The starting design is a 120-residue nanobody (VHH) modelled against the cytoplasmic chaperone TorD from Sphingomonas, whose sequence here may cover only one domain. Every structure and effect described comes from prediction, and none has been confirmed by experiment.

Target: MEQLSPTDALREAISRVGSQSAMGRLVGVTQAAVWGWLKLNKPLPAEHVLLVERETGIPKEVLRPDIYPDDSATPRASLEPAR

Starting design: DVQLVESGGGLVQPGGSLRLSCAASGDKLEDYVNGWYRQAPGKQRELVATILLSGIIAYADSVKGRFTISRDNAKNTVYLQMNSLRPEDTAVYYCNAFPPRRSSKFTDYWGQGTLVTVSS

Residues are numbered sequentially along each chain, not by an antibody scheme. The binder's CDR2 lies against the target's helices: L52 packs on target V17, L26 and E55, while L53 and S54 hydrogen-bond to target E55 and T50 to the backbone of target R16. In CDR3, F98 rests on target R16, R101 meets target G57 and P59, and F106 reaches target L4. V33 in CDR1 touches target T56. From the framework, L47 covers target G18, and K64 sits near the similarly charged target R25.

The first variant makes the change L53W in CDR2. The leucine packs on target E55 and T56 and shares a backbone-to-backbone hydrogen bond with E55. The mutation is predicted to compromise affinity for the target. The model finds no reliable placement for the variant, so its contacts cannot be read. Possibly the much larger indole cannot fit while the backbone stays within reach of E55.

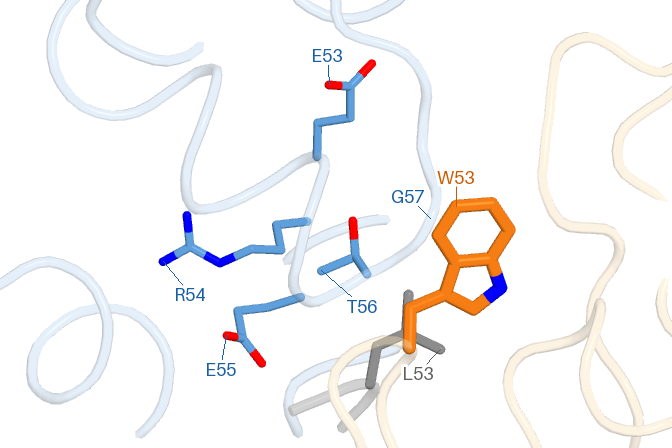
L53W beside target R54, E55 and T56, with the old side chain in gray, the new one in orange and target residues in blue. Throughout, dashed lines are the polar contacts of just the one model drawn; the text follows the consensus of the predictions, so the two can differ.

I56H replaces a CDR2 isoleucine that only grazes target L26 and E55. Under this change, predicted affinity moves downward, and the docking becomes uncertain. Such light contact explains little, though a polar ring may suit the edge of this partly hydrophobic patch less well than an aliphatic side chain.

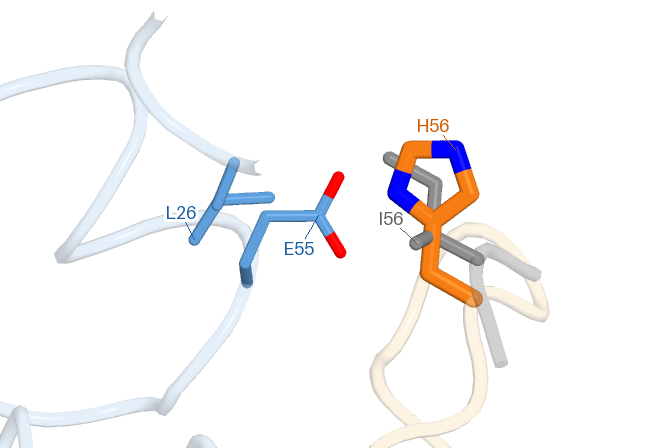
I56H with target L26 and E55.

S54G, F98G and F106A come together. The serine hydrogen-bonds to target E55, and the two CDR3 phenylalanines pack on target R16 and L4 respectively. Were the binder to take on all three, the expected result would be a loss of binding. No convincing complex emerges. Removing a hydroxyl and two rings plausibly costs both polar contact and buried surface, but the blame cannot be divided.

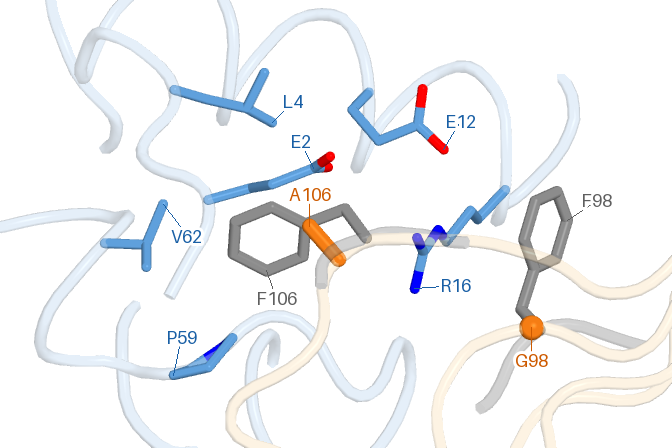
F106A and F98G with target residues including L4, E12 and R16.

The next variant pairs L52A, at the CDR2 leucine lying on target V17, L26 and E55, with F98L, at the ring on target R16. With both changes, the complex is predicted to form less readily than that of the starting design. Its geometry is unresolved. Alanine may leave the hydrophobic patch uncovered, and leucine lacks a flat face to lay against arginine; either could matter.

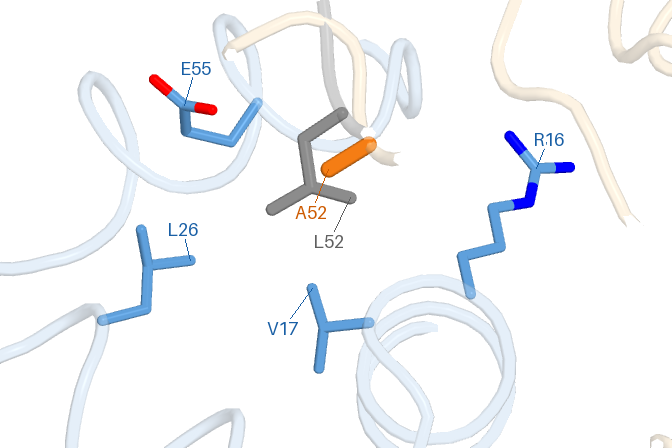
L52A with target R16, V17, L26 and E55.

A58N alters a CDR2 residue that brushes target V17 and A22. It arrives with two CDR3 changes: P100F, at a proline just touching target G57, and F106L, at the ring on target L4. With the starting design as the baseline, the combination raises predicted affinity, and all three are carried forward. N58 hydrogen-bonds to the backbone of target V17 and to target R25, and packs on A22. F100 settles on target G57, while L106 has no consistent contact. An amide that can both donate and accept hydrogen bonds suits this polar rim and is a plausible contributor, though no change is tested alone.

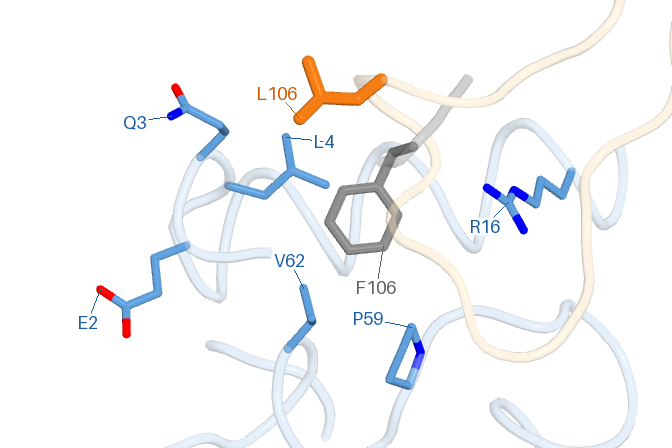
F106L with target residues including E2, Q3 and L4.

T107L changes a CDR3 threonine with no regular contact with the target. The mutation spares predicted affinity, leaving it about level with the best design so far, and is not kept. The leucine also stays clear of the target. A salt bridge appears between binder R102 and target E61, but brings no evident benefit.

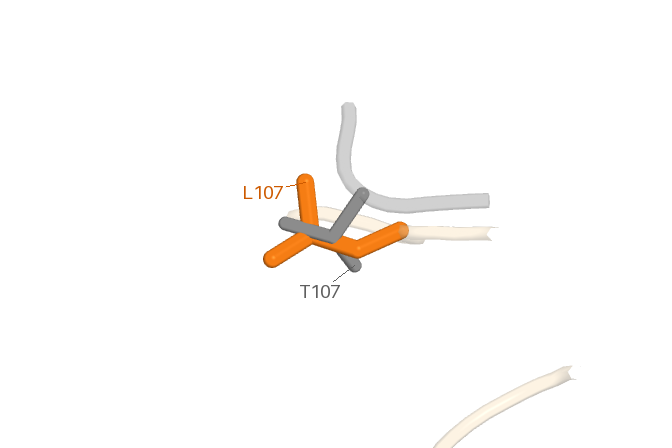
T107L, with no target residue near enough to draw.

I57T in CDR2 and S104Y in CDR3 both replace residues that have no lasting hold on the target. Under the pair, predicted affinity moves upward, and this becomes the best design so far. Y104 packs on target Q3, T57 makes no stable contact, and the hydrogen bond from binder T50 moves from the backbone of target R16 to that of V17. The tyrosine's longer reach may help, but an indirect effect of T57 on CDR2 is also possible.

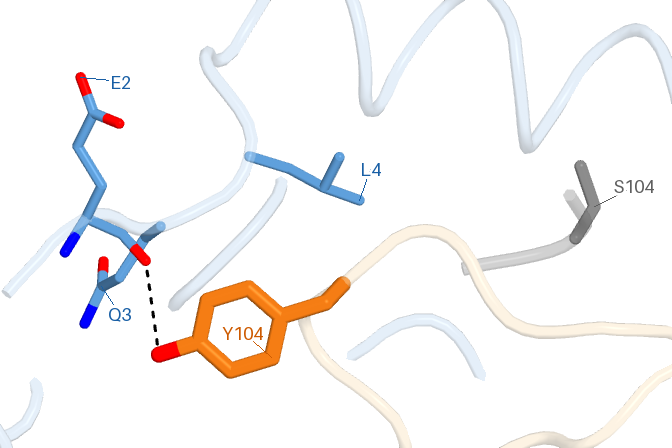
S104Y with target E2, Q3 and L4, the earlier binder laid onto the new pose.

K105L acts on a CDR3 lysine that does not consistently touch the target. Were the binder to adopt it, the predicted result would be weaker binding. The leucine merely skims target M1. The change may trade a soluble, charged side chain near the acidic target E2 for a hydrophobic one with little to bury against.

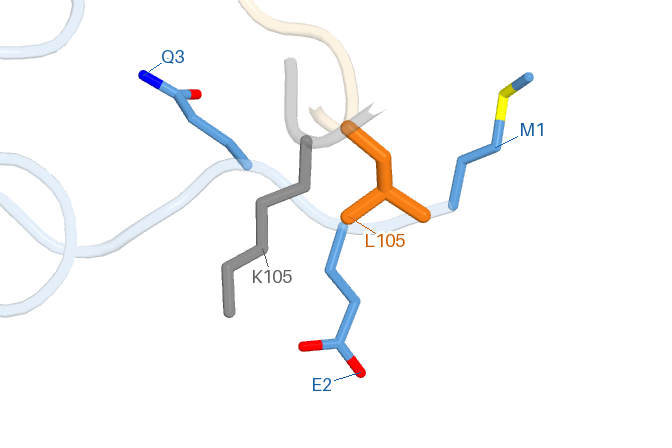
K105L with target M1, E2 and Q3, the earlier binder laid onto the new pose.

L52F, L53I and F98L are tried as a group. L52 lies on target V17, L26 and E55, L53 packs and hydrogen-bonds at target E55, and F98 rests on target R16. If the binder undergoes these changes, its complex is expected to form far less readily. The model cannot place it with confidence. All three replacements are hydrophobic, which suggests that shape matters in at least one of these positions.

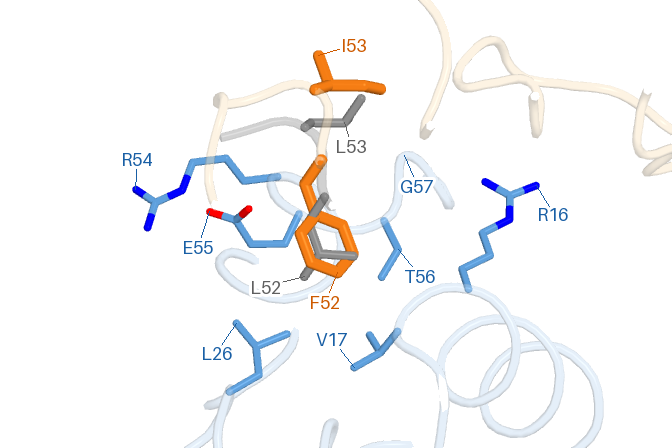
L52F and L53I with target residues including V17, L26, E55 and T56.

L53P and F100I alter the leucine whose backbone bonds to target E55 and the ring that, in the current model, only grazes target G57. Against the best design so far, the pair sharply lowers predicted affinity and leaves no dependable pose. Proline has no backbone NH and restricts the loop's geometry, so it could disrupt the pairing with E55. The share due to F100I is unknown.

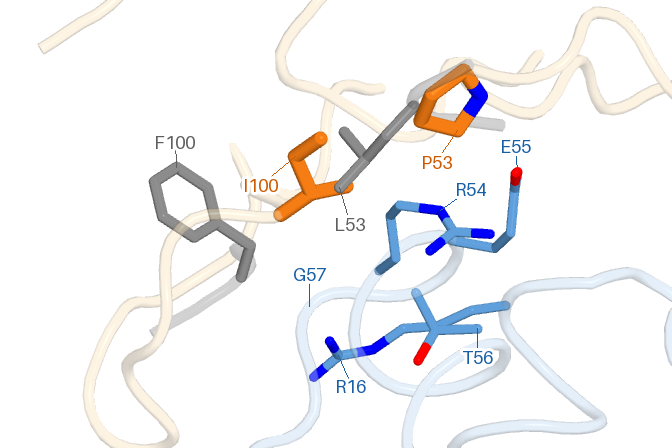
L53P and F100I with target residues including E55, T56 and G57.

L52V, I56E and N58G all fall in CDR2. L52 covers target V17, L26 and E55, I56 lightly touches the latter two, and N58 bonds to the backbone of target V17 and packs on A22. Together the mutations are predicted to compromise affinity severely, and the binding mode is left undetermined. A shorter hydrophobic side chain, an acid placed near target E55 and a missing amide are each credible causes.

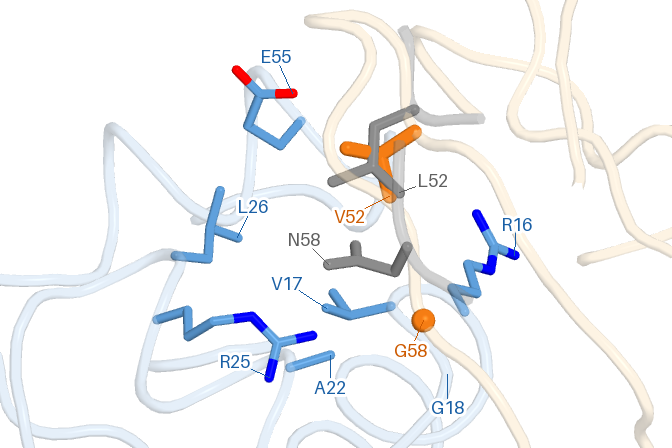
L52V and N58G with target residues including V17, A22, R25 and L26.

L52R, again at the leucine on target V17, L26 and E55, is combined with S103T, at a CDR3 serine with no persistent contact. Under these changes, predicted affinity falls steeply. No trustworthy arrangement is found. Arginine might in principle pair with target E55, but it also brings a charge to a hydrophobic patch. That makes it the likelier cause, although S103T is not excluded.

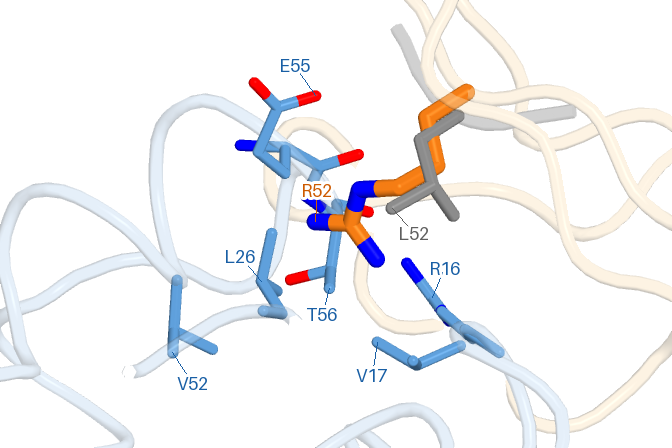
L52R with target residues including V17, L26 and E55, the variant laid onto the earlier design's pose.

D31R in CDR1 and S103G in CDR3 change two residues that do not steadily engage the target. Were the binder to take on both, the result would be an improvement in predicted binding, so both are carried forward. Neither new residue makes a stable contact, and the interface does not explain the gain. A more positive overall charge or a more flexible CDR3 could contribute.

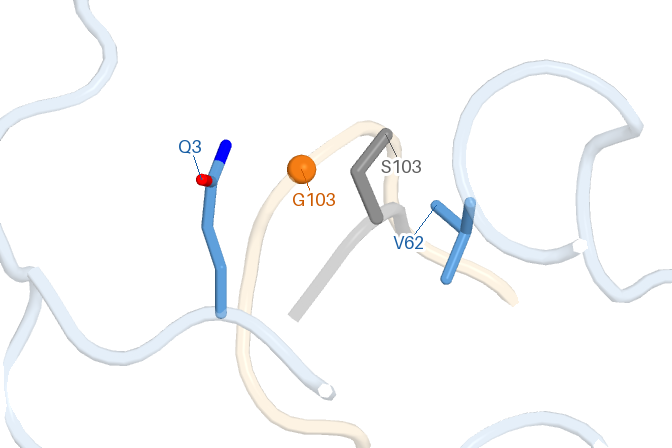
S103G with target Q3 and V62, the earlier binder laid onto the new pose.

K28S replaces a CDR1 lysine that lies away from the target. With this change, the complex is predicted to form less readily. The serine is also out of contact, so any effect is presumably indirect, through charge or loop shape.

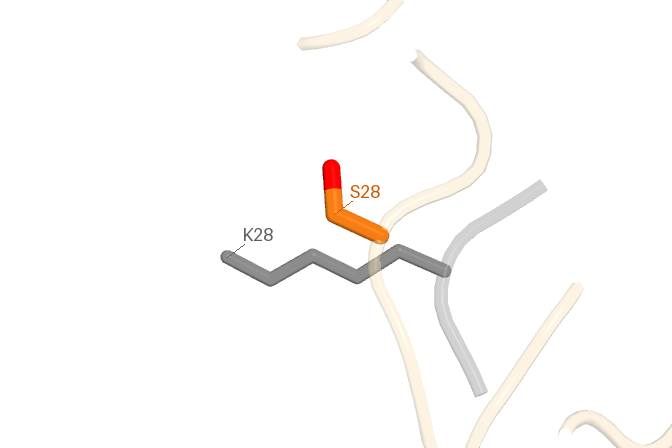
K28S, with no target residue close enough to draw.

L52K changes only the leucine packed on target V17, L26 and E55. With the best design so far as the baseline, it greatly lowers predicted affinity, and the model no longer settles on a pose. Here the loss belongs to position 52 alone. The likely reason is that lysine cannot reproduce leucine's compact, nonpolar fit, even with an acid nearby to pair with.

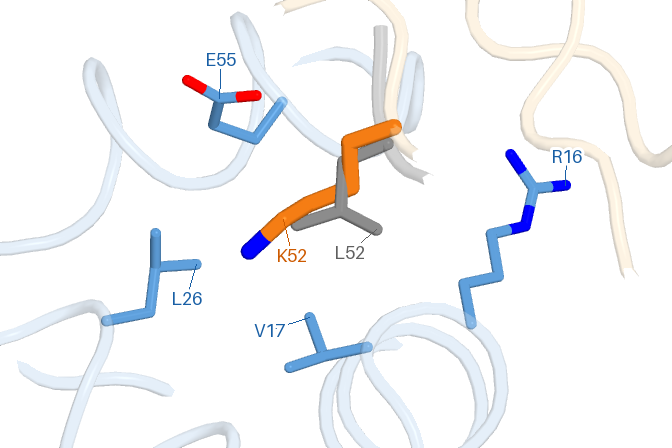
L52K with target R16, V17, L26 and E55, the variant laid onto the earlier design's pose.

T50R and Y104F come next. In the current model, T50 in CDR2 just brushes target R16, V17 and G18, and Y104 has no firm contact. The mutations are predicted to compromise affinity heavily. New contacts nevertheless appear: R50 hydrogen-bonds to the backbone of target S15 and R16 and packs on R16, and F104 packs on target M1, E2 and Q3. Meanwhile binder L106 loses a contact it had acquired with target L4. Crowding a large cation against target R16 may cost more than the new bonds return, but the lost tyrosine hydroxyl could also matter.

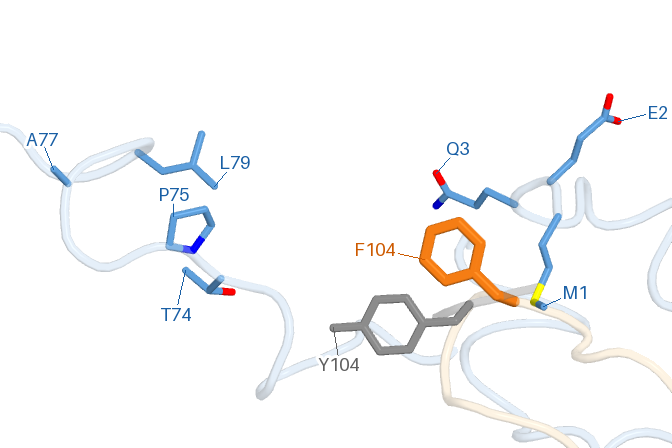
Y104F with target residues including M1, E2 and Q3.

K105P returns to the CDR3 lysine, which by now packs on target E2. Under this change, predicted affinity moves downward. The proline has no sustained contact and may also constrain the loop. Since leucine fared worse here too, the shared loss of a flexible, positive side chain is a reasonable explanation.

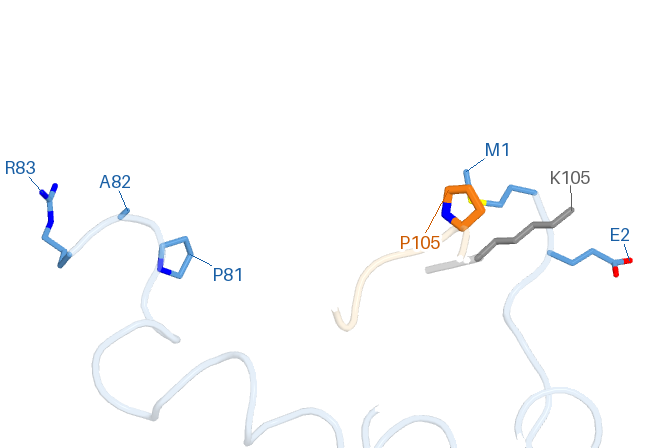
K105P with target residues including M1 and E2.

P99V replaces a CDR3 proline whose backbone hydrogen-bonds to target R16. Were the binder to make this change, the result would be a large improvement in predicted binding, and it is kept. The valine has no steady contact of its own, but the pose shifts. Binder F98 gains target I58, and F100 gains target P59 and V62. Binder V33 leaves target R16, L52 leaves target L26, and D108 escapes a like-charge approach to target E12. Releasing the proline's constraint probably lets the flanking rings reach a hydrophobic surface that suits them.

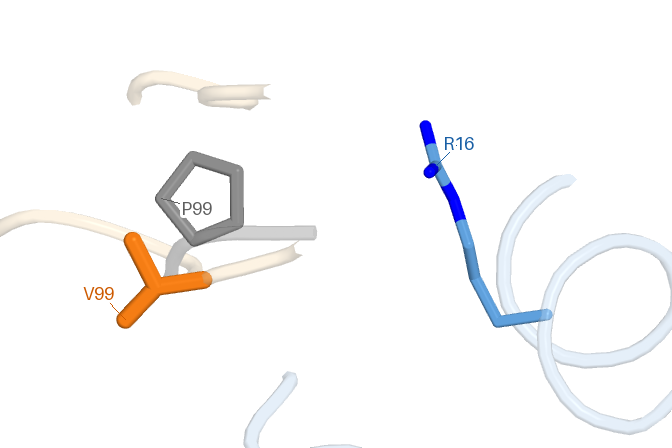
P99V with target R16.

L52D puts an acid in place of the leucine, which now packs on target V17 and E55. If the binder undergoes this change, its complex is expected to form far less readily. No credible pose remains. Aspartate covers V17 poorly and may repel E55. As lysine also fares badly, the need appears to be for nonpolar packing, which neither charge supplies.

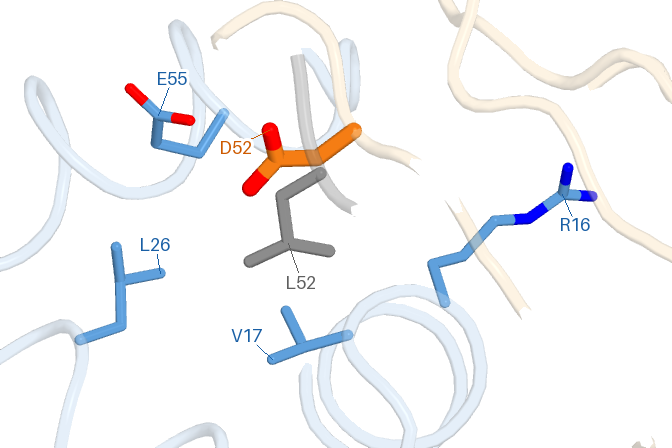
L52D with target R16, V17, L26 and E55.

The best design overall is the P99V variant, which also carries D31R, I57T, A58N, P100F, S103G, S104Y and F106L. It is predicted to bind far better than the starting design, with a confidently modelled interface.

Final design: DVQLVESGGGLVQPGGSLRLSCAASGDKLERYVNGWYRQAPGKQRELVATILLSGITNYADSVKGRFTISRDNAKNTVYLQMNSLRPEDTAVYYCNAFVFRRGYKLTDYWGQGTLVTVSS

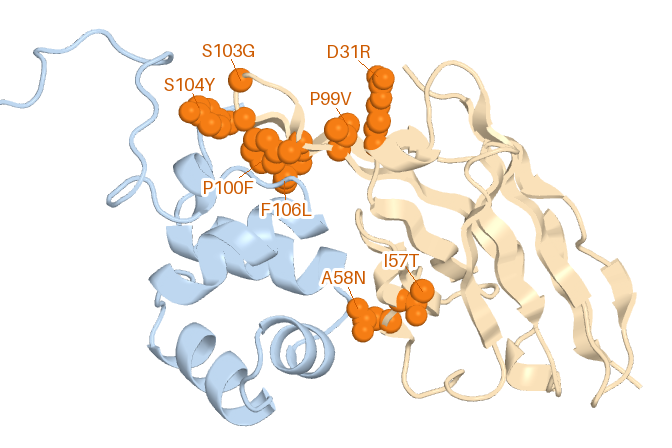
The whole final complex, with the target in pale blue, the binder in pale orange and side chains that differ from the start as orange spheres.

Against this target, the predictions favor a closely fitted CDR2. Keep leucine at binder position 52, on target V17 and E55, and keep L53 and S54 hydrogen-bonded to E55. Every variant altering these positions fares worse, although only L52K, L52D and L53W are tested singly. Isoleucine is preferred to histidine at 56. Asparagine at 58 suits the backbone of target V17 and the side chain of R25, while binder V33 and L47 add nonpolar cover at target T56 and G18.

In CDR3, the clearest predicted gain comes from valine in place of proline at 99, between two aromatic residues. In the final model, F98 packs on target R16 and I58, and F100 on target I58, P59 and V62. Y104 packs on target V62 and D70 and hydrogen-bonds to D70, L106 covers target L4 and E12, and D108 forms a salt bridge with target R16. These contacts are modelled, but their individual worth is not isolated.

The predictions argue against charge at binder position 52, tryptophan at 53, the T50R and Y104F pair, and the tested replacements of lysines 28 and 105. Binder K64 remains near target R25, a possible repulsion that is untested. Overall, the favored binder preserves the CDR2 fit around target V17 and E55 and lets CDR3 lay its aromatic rings across target I58, P59 and V62.